Substitutions in a minibinder against a Thermobifida fusca Knr4/Smi1-like protein

The target was the Knr4/Smi1-like domain-containing protein from Thermobifida fusca.

Target sequence: MGRSDSAPFDPEWFTKELMERGIATPEQITGCTPEEVAEVLAEKKDVSVPQAYVDFLRCAGRSAGSLFQGSDIHYPDCLGINAYAEEFARDDDPGLTTEGRFFFYVHQGYAFYFFEHGKDGVWSYVEGDGEPRKYAATFVEFLSSQLDNATRTARR

Starting binder sequence: MARRPGETAAERFRRLRAEHRELIEELYEESVAEARALGLSDEETLRAAFEFFLDNLPPEYRERLGLPSQSVDPDSPEYRYFVSVGRARGL

The predicted pose of the binder on its target:
Amino acid sequence: MGRSDSAPFDPEWFTKELMERGIATPEQITGCTPEEVAEVLAEKKDVSVPQAYVDFLRCAGRSAGSLFQGSDIHYPDCLGINAYAEEFARDDDPGLTTEGRFFFYVHQGYAFYFFEHGKDGVWSYVEGDGEPRKYAATFVEFLSSQLDNATRTARR
Amino acid sequence: MARRPGETAAERFRRLRAEHRELIEELYEESVAEARALGLSDEETLRAAFEFFLDNLPPEYRERLGLPSQSVDPDSPEYRYFVSVGRARGL
Repeated sequence: MGRSDSAPFDPEWFTKELMERGIATPEQITGCTPEEVAEVLAEKKDVSVPQAYVDFLRCAGRSAGSLFQGSDIHYPDCLGINAYAEEFARDDDPGLTTEGRFFFYVHQGYAFYFFEHGKDGVWSYVEGDGEPRKYAATFVEFLSSQLDNATRTARR
Repeated sequence: MARRPGETAAERFRRLRAEHRELIEELYEESVAEARALGLSDEETLRAAFEFFLDNLPPEYRERLGLPSQSVDPDSPEYRYFVSVGRARGL
């Protein structure tokens, strides 16, 4: 019996992880409205995104404590990530291509994370990579990795 | 140094990199040179250079760039970026 190919996002799980790891208080976890989610998705209409990402936006799209400190992922900063990726590809690193990709997360202006049309999972491109890498098999796995990274970084 | 009103984290990083380009590049080169003087393998040299770079950044730049106080694993975006910059510069 195989696992689901696409793990659903569970807001109770994510909220619990944020609080137990000391990354957020309940008041620091705030979601987007349905209107705000629609605004985010309109940034690149020709690329579908995982339902788990939409559900994440409704749960913690506006803030998730310190989890994504130094990054653009939260509303409203996430508006314009796709335009920024095009500018970056033109001006900084022509190895990054943007067609068929929905960029949802940029860490510090040089590390990009995106969904790609016709492919599963979360992909990453860091300035100079030449080609993207698959970062995680699902968006929920991406969140798990980011939680682990934030926990390790905070200890240091 | 606070973000400017309406500035994303990416925009802030791009601005700071442009404003401090020569300092950041000089520190990068010095950190690689210092690490090479240790006589380590190539991979160990890049790791040591990254640690020197982080340790030698003035605290205000580290905070502005959101960098950790110490090196993290080789799959971190920060380390991948450091390696990529070095390769682009022929280091």

All structures and effects on binding described here were computed by a predictive model, and none was measured in a laboratory.

1. The first candidate, A10H/P68Q/R80H, ranked worse than the starting design, which remained the incumbent. The model could not place it reliably on the target. Binder R80, in helix 4, had hydrogen-bonded to target S124, formed a salt bridge with D129 and lain against V126 and R133. Binder A10, in helix 1, had met target D72 and Y84, while loop residue P68 had no lasting partner. A shorter, mostly neutral histidine was plausibly a poor stand-in for arginine, but no substitution was tested alone.

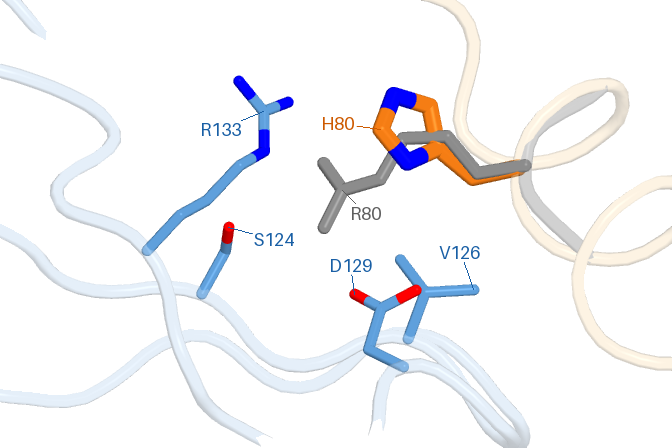
R80H beside target S124, V126, D129 and R133, with the old side chain in gray, the new one in orange and target residues in blue. The close-ups each come from a single predicted structure, whose polar contacts are dashed; the description keeps to bonds found in a majority of the models.

2. For A9G/S69G/R80E, the predicted effect was strongly negative, and no dependable binding arrangement emerged. Binder A9 had rested against target S71 and made a backbone hydrogen bond to D72, while binder S69 had only grazed target R156. Glycine could have loosened helix 1 and the loop, and the charge reversal at position 80 gave up the cation that had paired with target D129. Either might have contributed.

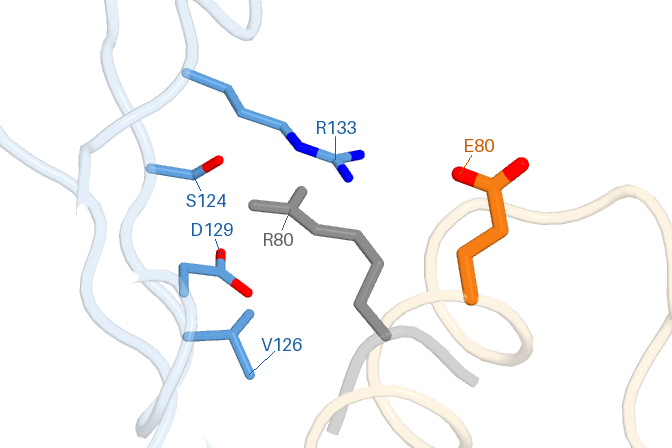
R80E with target S124, V126, D129 and R133.

3. V72T ranked level with the incumbent and was not kept. Neither valine nor the similarly shaped threonine made a persistent target contact from this binder loop, so the added hydroxyl apparently had little to act on.

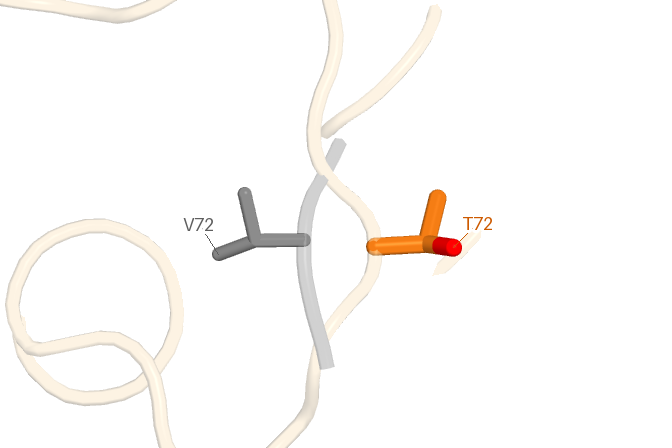
V72T, with the old binder overlaid on the new pose and no target residue near enough to draw.

4. L67S/E78T/R80N was far inferior by the score, and its placement on the target was uncertain. Binder L67 had only brushed target Y110, but E78 had hydrogen-bonded to target H107, and R80 had reached across to S124 and D129. Shortening both helix 4 side chains may have weakened that helix's hold, though their separate effects were unknown.

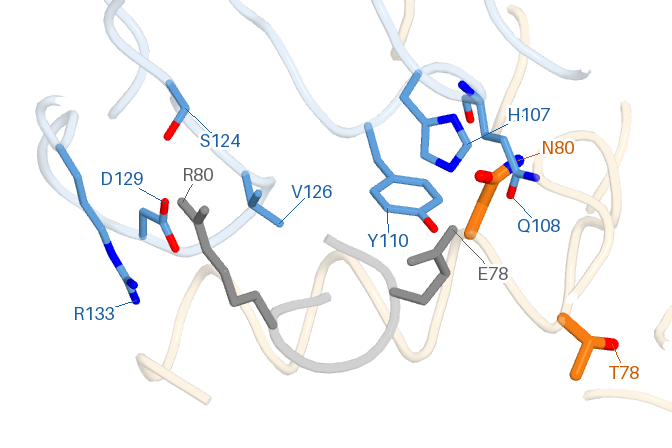
R80N and E78T, overlaid on the earlier design's pose, with target H107, Q108, Y110, S124, V126, D129 and R133.

5. A10S was predicted to boost binding and became the incumbent. Like alanine, the serine lay against target Y84 and made a backbone hydrogen bond to D72, but it added hydrogen bonds to the D72 side chain and the G109 backbone. A small hydroxyl seemed to suit this polar spot. Nearby, binder A9 and F13 gained contact with target G70, while binder R14 and R17 lost their salt bridges to target E87 and E127, respectively.

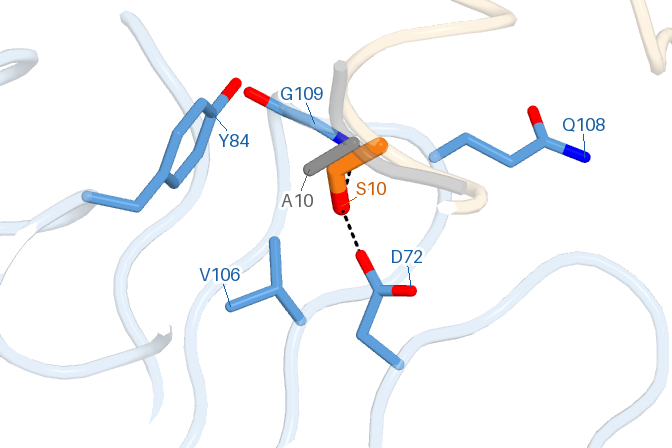
A10S among target D72, Y84, V106, Q108 and G109.

6. Y81R ranked worse and was dropped. In helix 4, arginine kept the tyrosine's contacts with target Y110 and E127 and added a salt bridge to E127. Other polar contacts appeared too, but binder S10 lost its bond to target G109, and binder A9 and F13 left target G70. Those helix 1 losses may have outweighed the gains, although the contacts gave no clear explanation.

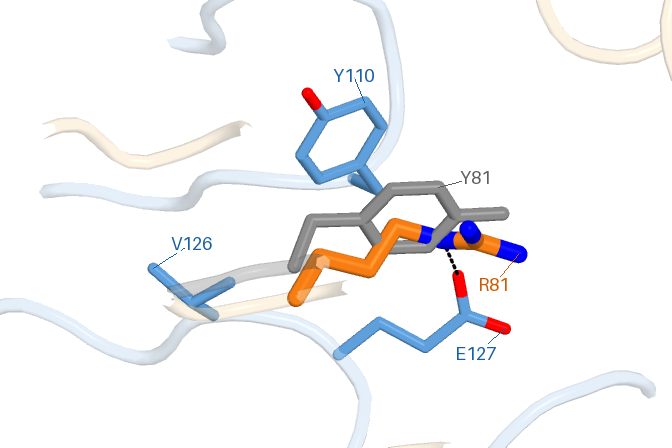
Y81R next to target Y110, V126 and E127.

7. The predicted effect of F13H was positive, and it joined A10S in the incumbent. The helix 1 phenylalanine had leaned on target G70 and Q108. Histidine instead hydrogen-bonded to target D72 and nestled against Y84, V106 and G109, suggesting that a smaller, polar ring fitted beside this acid. The binder also settled into a different position. Its S10 now hydrogen-bonded to target E87, and its R12 and R14 formed salt bridges with target D72 and D91, respectively, while T8 and A9 lost contacts.

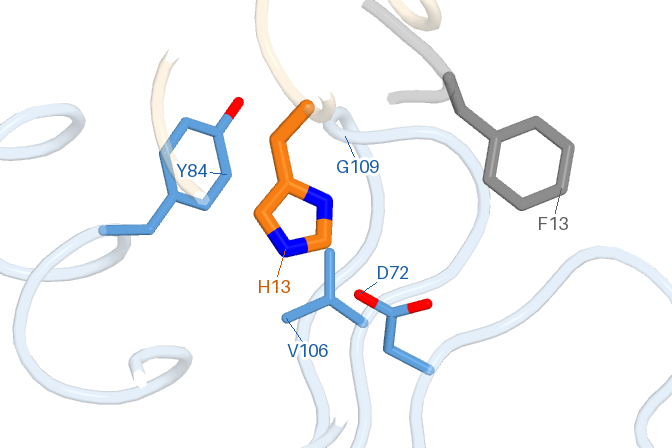
F13H with target D72, Y84, V106 and G109, the old binder overlaid on the new pose.

8. R17M/L67A/D73E was predicted to diminish binding and was set aside. Binder R17, in helix 1, had formed salt bridges with target D92 and E127 while lying along F88, G109 and Y110. Methionine held none of these contacts. In the binder loop, A67 just grazed target Q69, and E73 exchanged a hydrogen bond to target N149 for a salt bridge with R152. The binder moved, losing the polar contacts that S10, R12 and H13 had gained in the previous candidate. Removing a positive charge from between acids was a likely cause, but was not isolated.

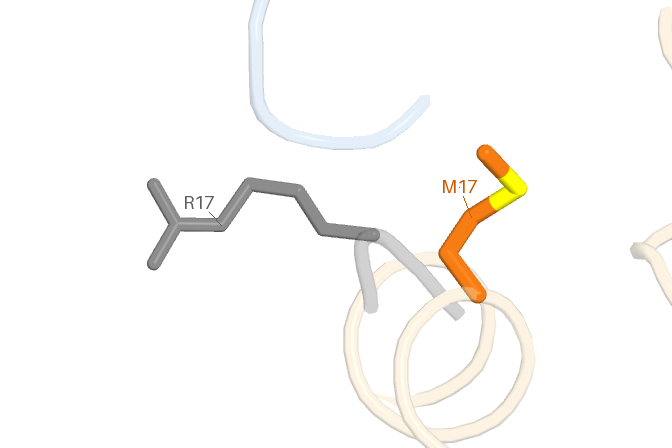
R17M, with the old binder overlaid on the new pose and no target residue within drawing range.

9. H13Y ranked far worse, so histidine stayed. Tyrosine gave up the hydrogen bond to target D72 and sat against G70 and Q108, just where phenylalanine had been. The binder was displaced, and its S10, R12 and R14 lost their links to target E87, D72 and D91, respectively. Both six-membered rings thus missed the site histidine occupied, which suggested that it required a compact polar ring.

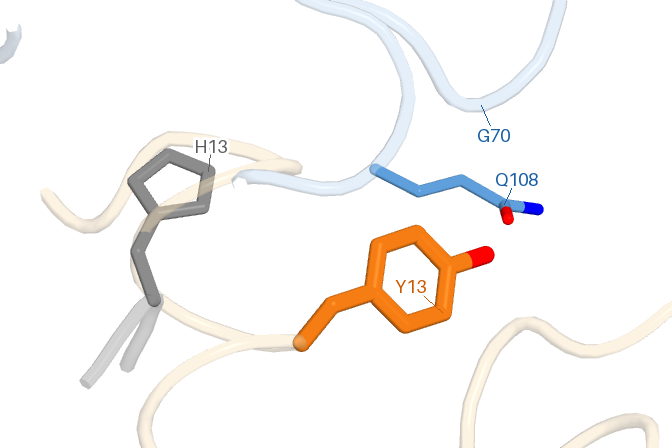
H13Y with target G70 and Q108, the old binder overlaid on the new pose.

10. A9E/H20S/S84N was far superior by the score and became the incumbent. At binder position 84, in helix 4, asparagine kept the serine's hydrogen bond to the target E127 backbone, lay against G128 and added a hydrogen bond to D129. In helix 1, S20 touched target Y110 as histidine had, while E9 replaced an unengaged alanine and brought negative charge near target D72 and D77, normally an unfavorable arrangement. Binder D73 gained a salt bridge with target R152, and binder R3 lost its own with target D77. The longer polar reach of N84 offered a plausible explanation, but the gain belonged to the set.

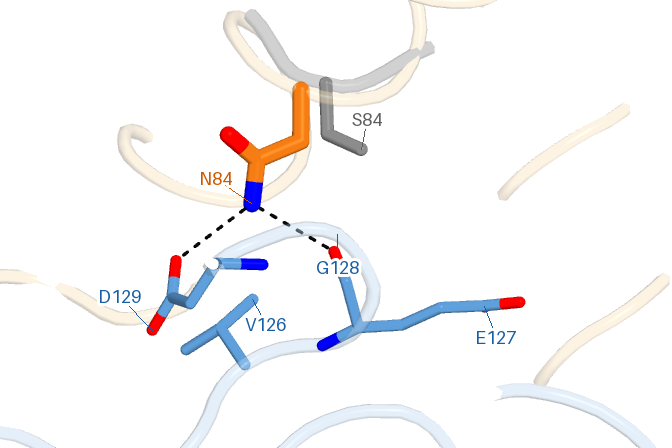
S84N alongside target V126, E127, G128 and D129.

11. L67W left predicted binding essentially unchanged and was not adopted. The leucine in this binder loop had no stable partner in the incumbent, and tryptophan only skimmed target T153. The large ring apparently found no pocket to fill.

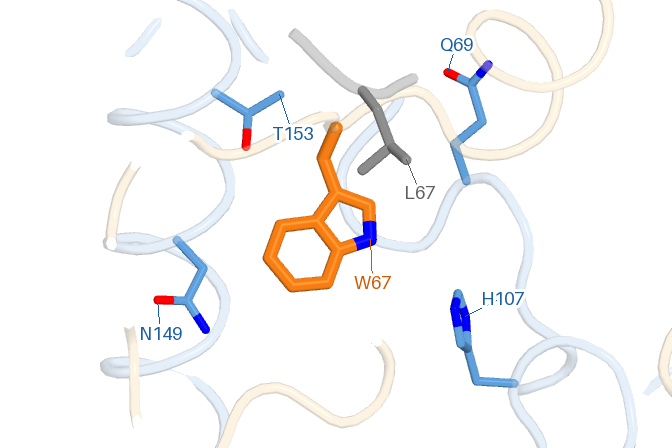
L67W near target Q69, H107, N149 and T153.

12. Y81R, tried on the newer incumbent, ranked about the same and was again left out. Tyrosine had lain against target Y110, V126 and E127 and hydrogen-bonded to E127. Arginine kept Y110, lost V126 and formed a salt bridge with E127, while binder R21 lost its bridge to that same acid. One arginine may simply have displaced another. In neither background did the extra charge improve the ranking.

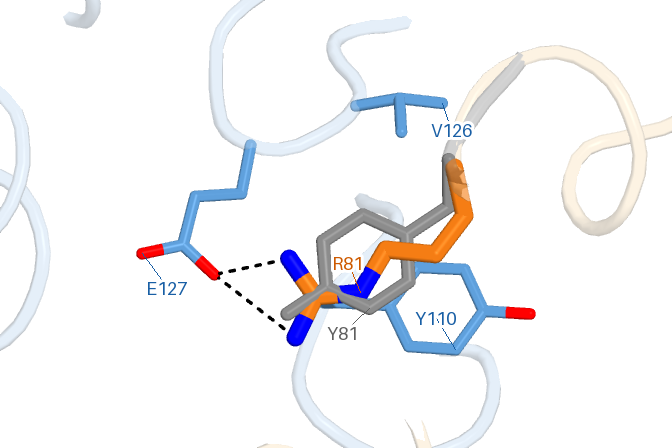
Y81R with target Y110, V126 and E127.

13. The predicted effect of E29D was neutral, and the incumbent stood. This helix 1 position made no sustained target contact with either acid, consistent with its indifference to a shorter side chain.

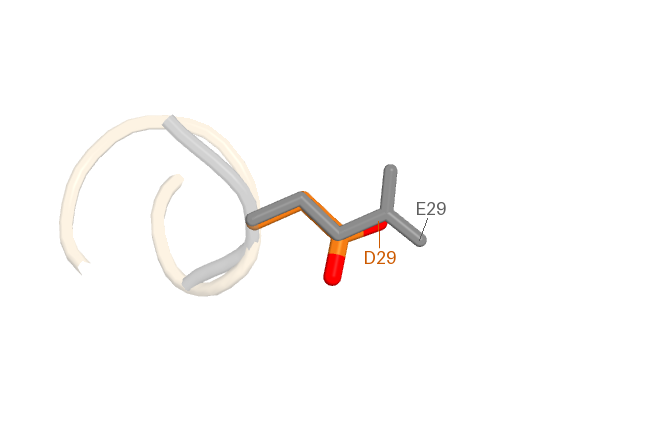
E29D, with no target residue close enough to be shown.

14. A2P/A18R/Y81R was inferior by the score and was discarded. Binder position 2 stayed clear of the target, and R18, in helix 1, made only glancing contact with target D92. R81 again paired with target E127, while the V126 contact and binder R21's salt bridge disappeared. Binder P68 also left target T153. Since Y81R alone had been neutral on this incumbent, the other substitutions or the combination probably mattered, though the contacts did not show how.

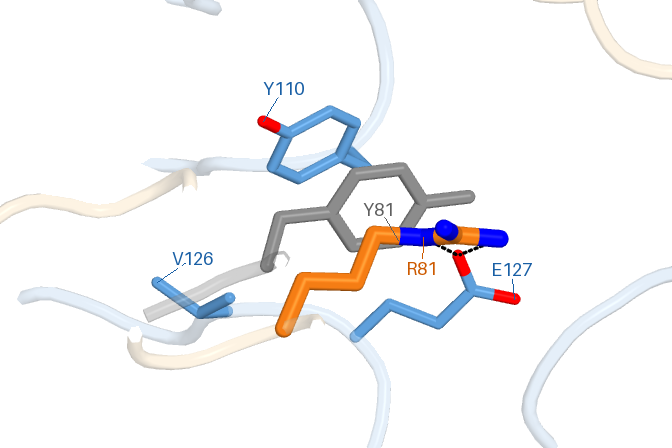
Y81R facing target Y110, V126 and E127.

15. R17E/R64I/R80E was predicted to diminish binding sharply and was not retained. Binder E17 lost all of the arginine's contacts, including the salt bridges to target D92 and E127. In helix 3, I64 lost the hydrogen bond to target Q108. Binder E80 still touched target V126 and gained a salt bridge with R133, but it lost S124 and put like charge beside D129. The binder repositioned, breaking the links from its S10 and R12 to target E87 and D72. Charge reversals against an acidic surface probably drove the decline, though their shares could not be separated.

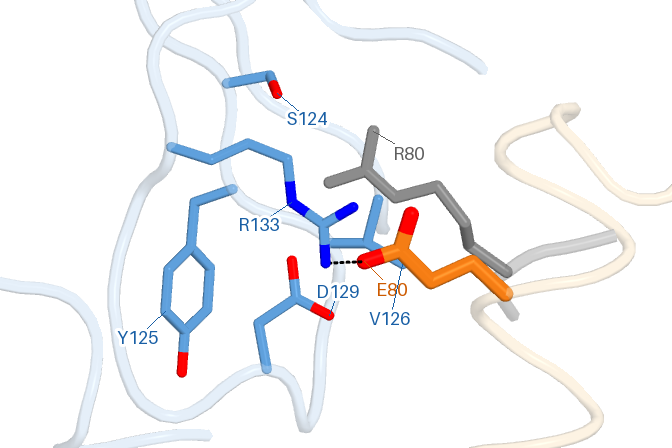
R80E with target S124, Y125, V126, D129 and R133.

16. M1Q/R14Y/E78Q ranked on a par with the incumbent and did not replace it. In helix 1, binder R14 had formed salt bridges with target E87, D91 and D92. Tyrosine instead rested against target Y84 and hydrogen-bonded to D92 and the F88 backbone, perhaps compensating for them. Binder Q78 preserved the hydrogen bond to target H107, and Q1 shed only the methionine's faint contacts. Binder H13 lost its hydrogen bond to target D72, so that bond alone seemed not to explain the value of histidine.

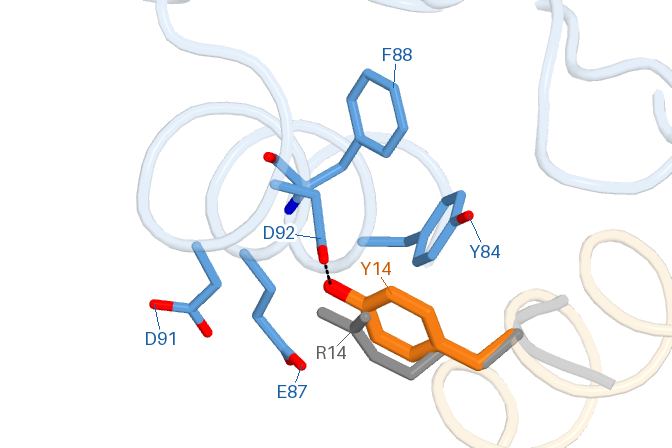
R14Y among target Y84, E87, F88, D91 and D92.

The best design was the tenth candidate, carrying A9E/A10S/F13H/H20S/S84N. It ranked far better than the starting design, and its interface was predicted with confidence.

Final binder sequence: MARRPGETESERHRRLRAESRELIEELYEESVAEARALGLSDEETLRAAFEFFLDNLPPEYRERLGLPSQSVDPDSPEYRYFVNVGRARGL

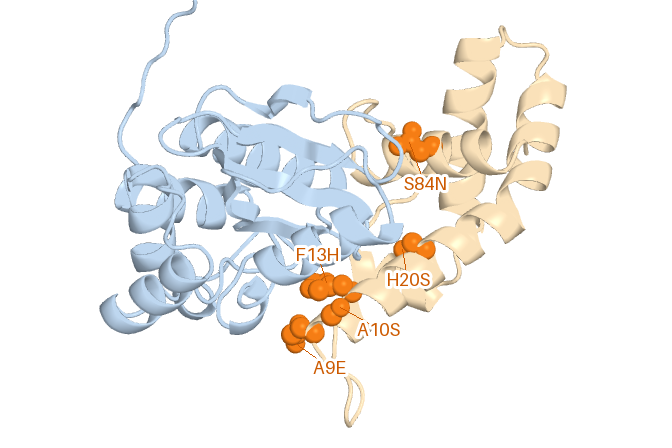
The final complex, with the target in pale blue, the binder in pale orange and side chains that differ from the start as orange spheres.

Overall, the predictions favored a binder that met this target's acidic surface with positive charges and well-fitted hydrogen-bonding groups. On binder helix 1, the clearest preferences were a small hydroxyl at position 10, finally paired with target E87, and histidine at 13, against target D72 and Y84. Both were supported by single substitutions. Binder R17 spanned target D92 and E127, flanked by R12 at target D72 and R21 at E127. Position 14 faced target E87, D91 and D92 with arginine, although tyrosine was tolerated in one combination.

On binder helix 4, the favored arrangement had a hydrogen-bonding side chain at 78 for target H107, arginine at 80 for target S124 and D129, tyrosine at 81 over target Y110, V126 and E127, and asparagine at 84 for the target loop from E127 to D129. Binder R64 at target Q108 and binder D73 at target R152 added peripheral links. N84 had arrived together with E9 and S20, so none of the three was shown to help individually.

The predictions argued against phenylalanine or tyrosine at binder position 13, and gave no reason to put arginine at 81. They also discouraged replacing R17 or R80, especially with an acid, since every candidate that did so ranked worse, though always with other substitutions present. The single substitutions at binder positions 29, 67 and 72, which had little or no hold on the target, offered no predicted gain.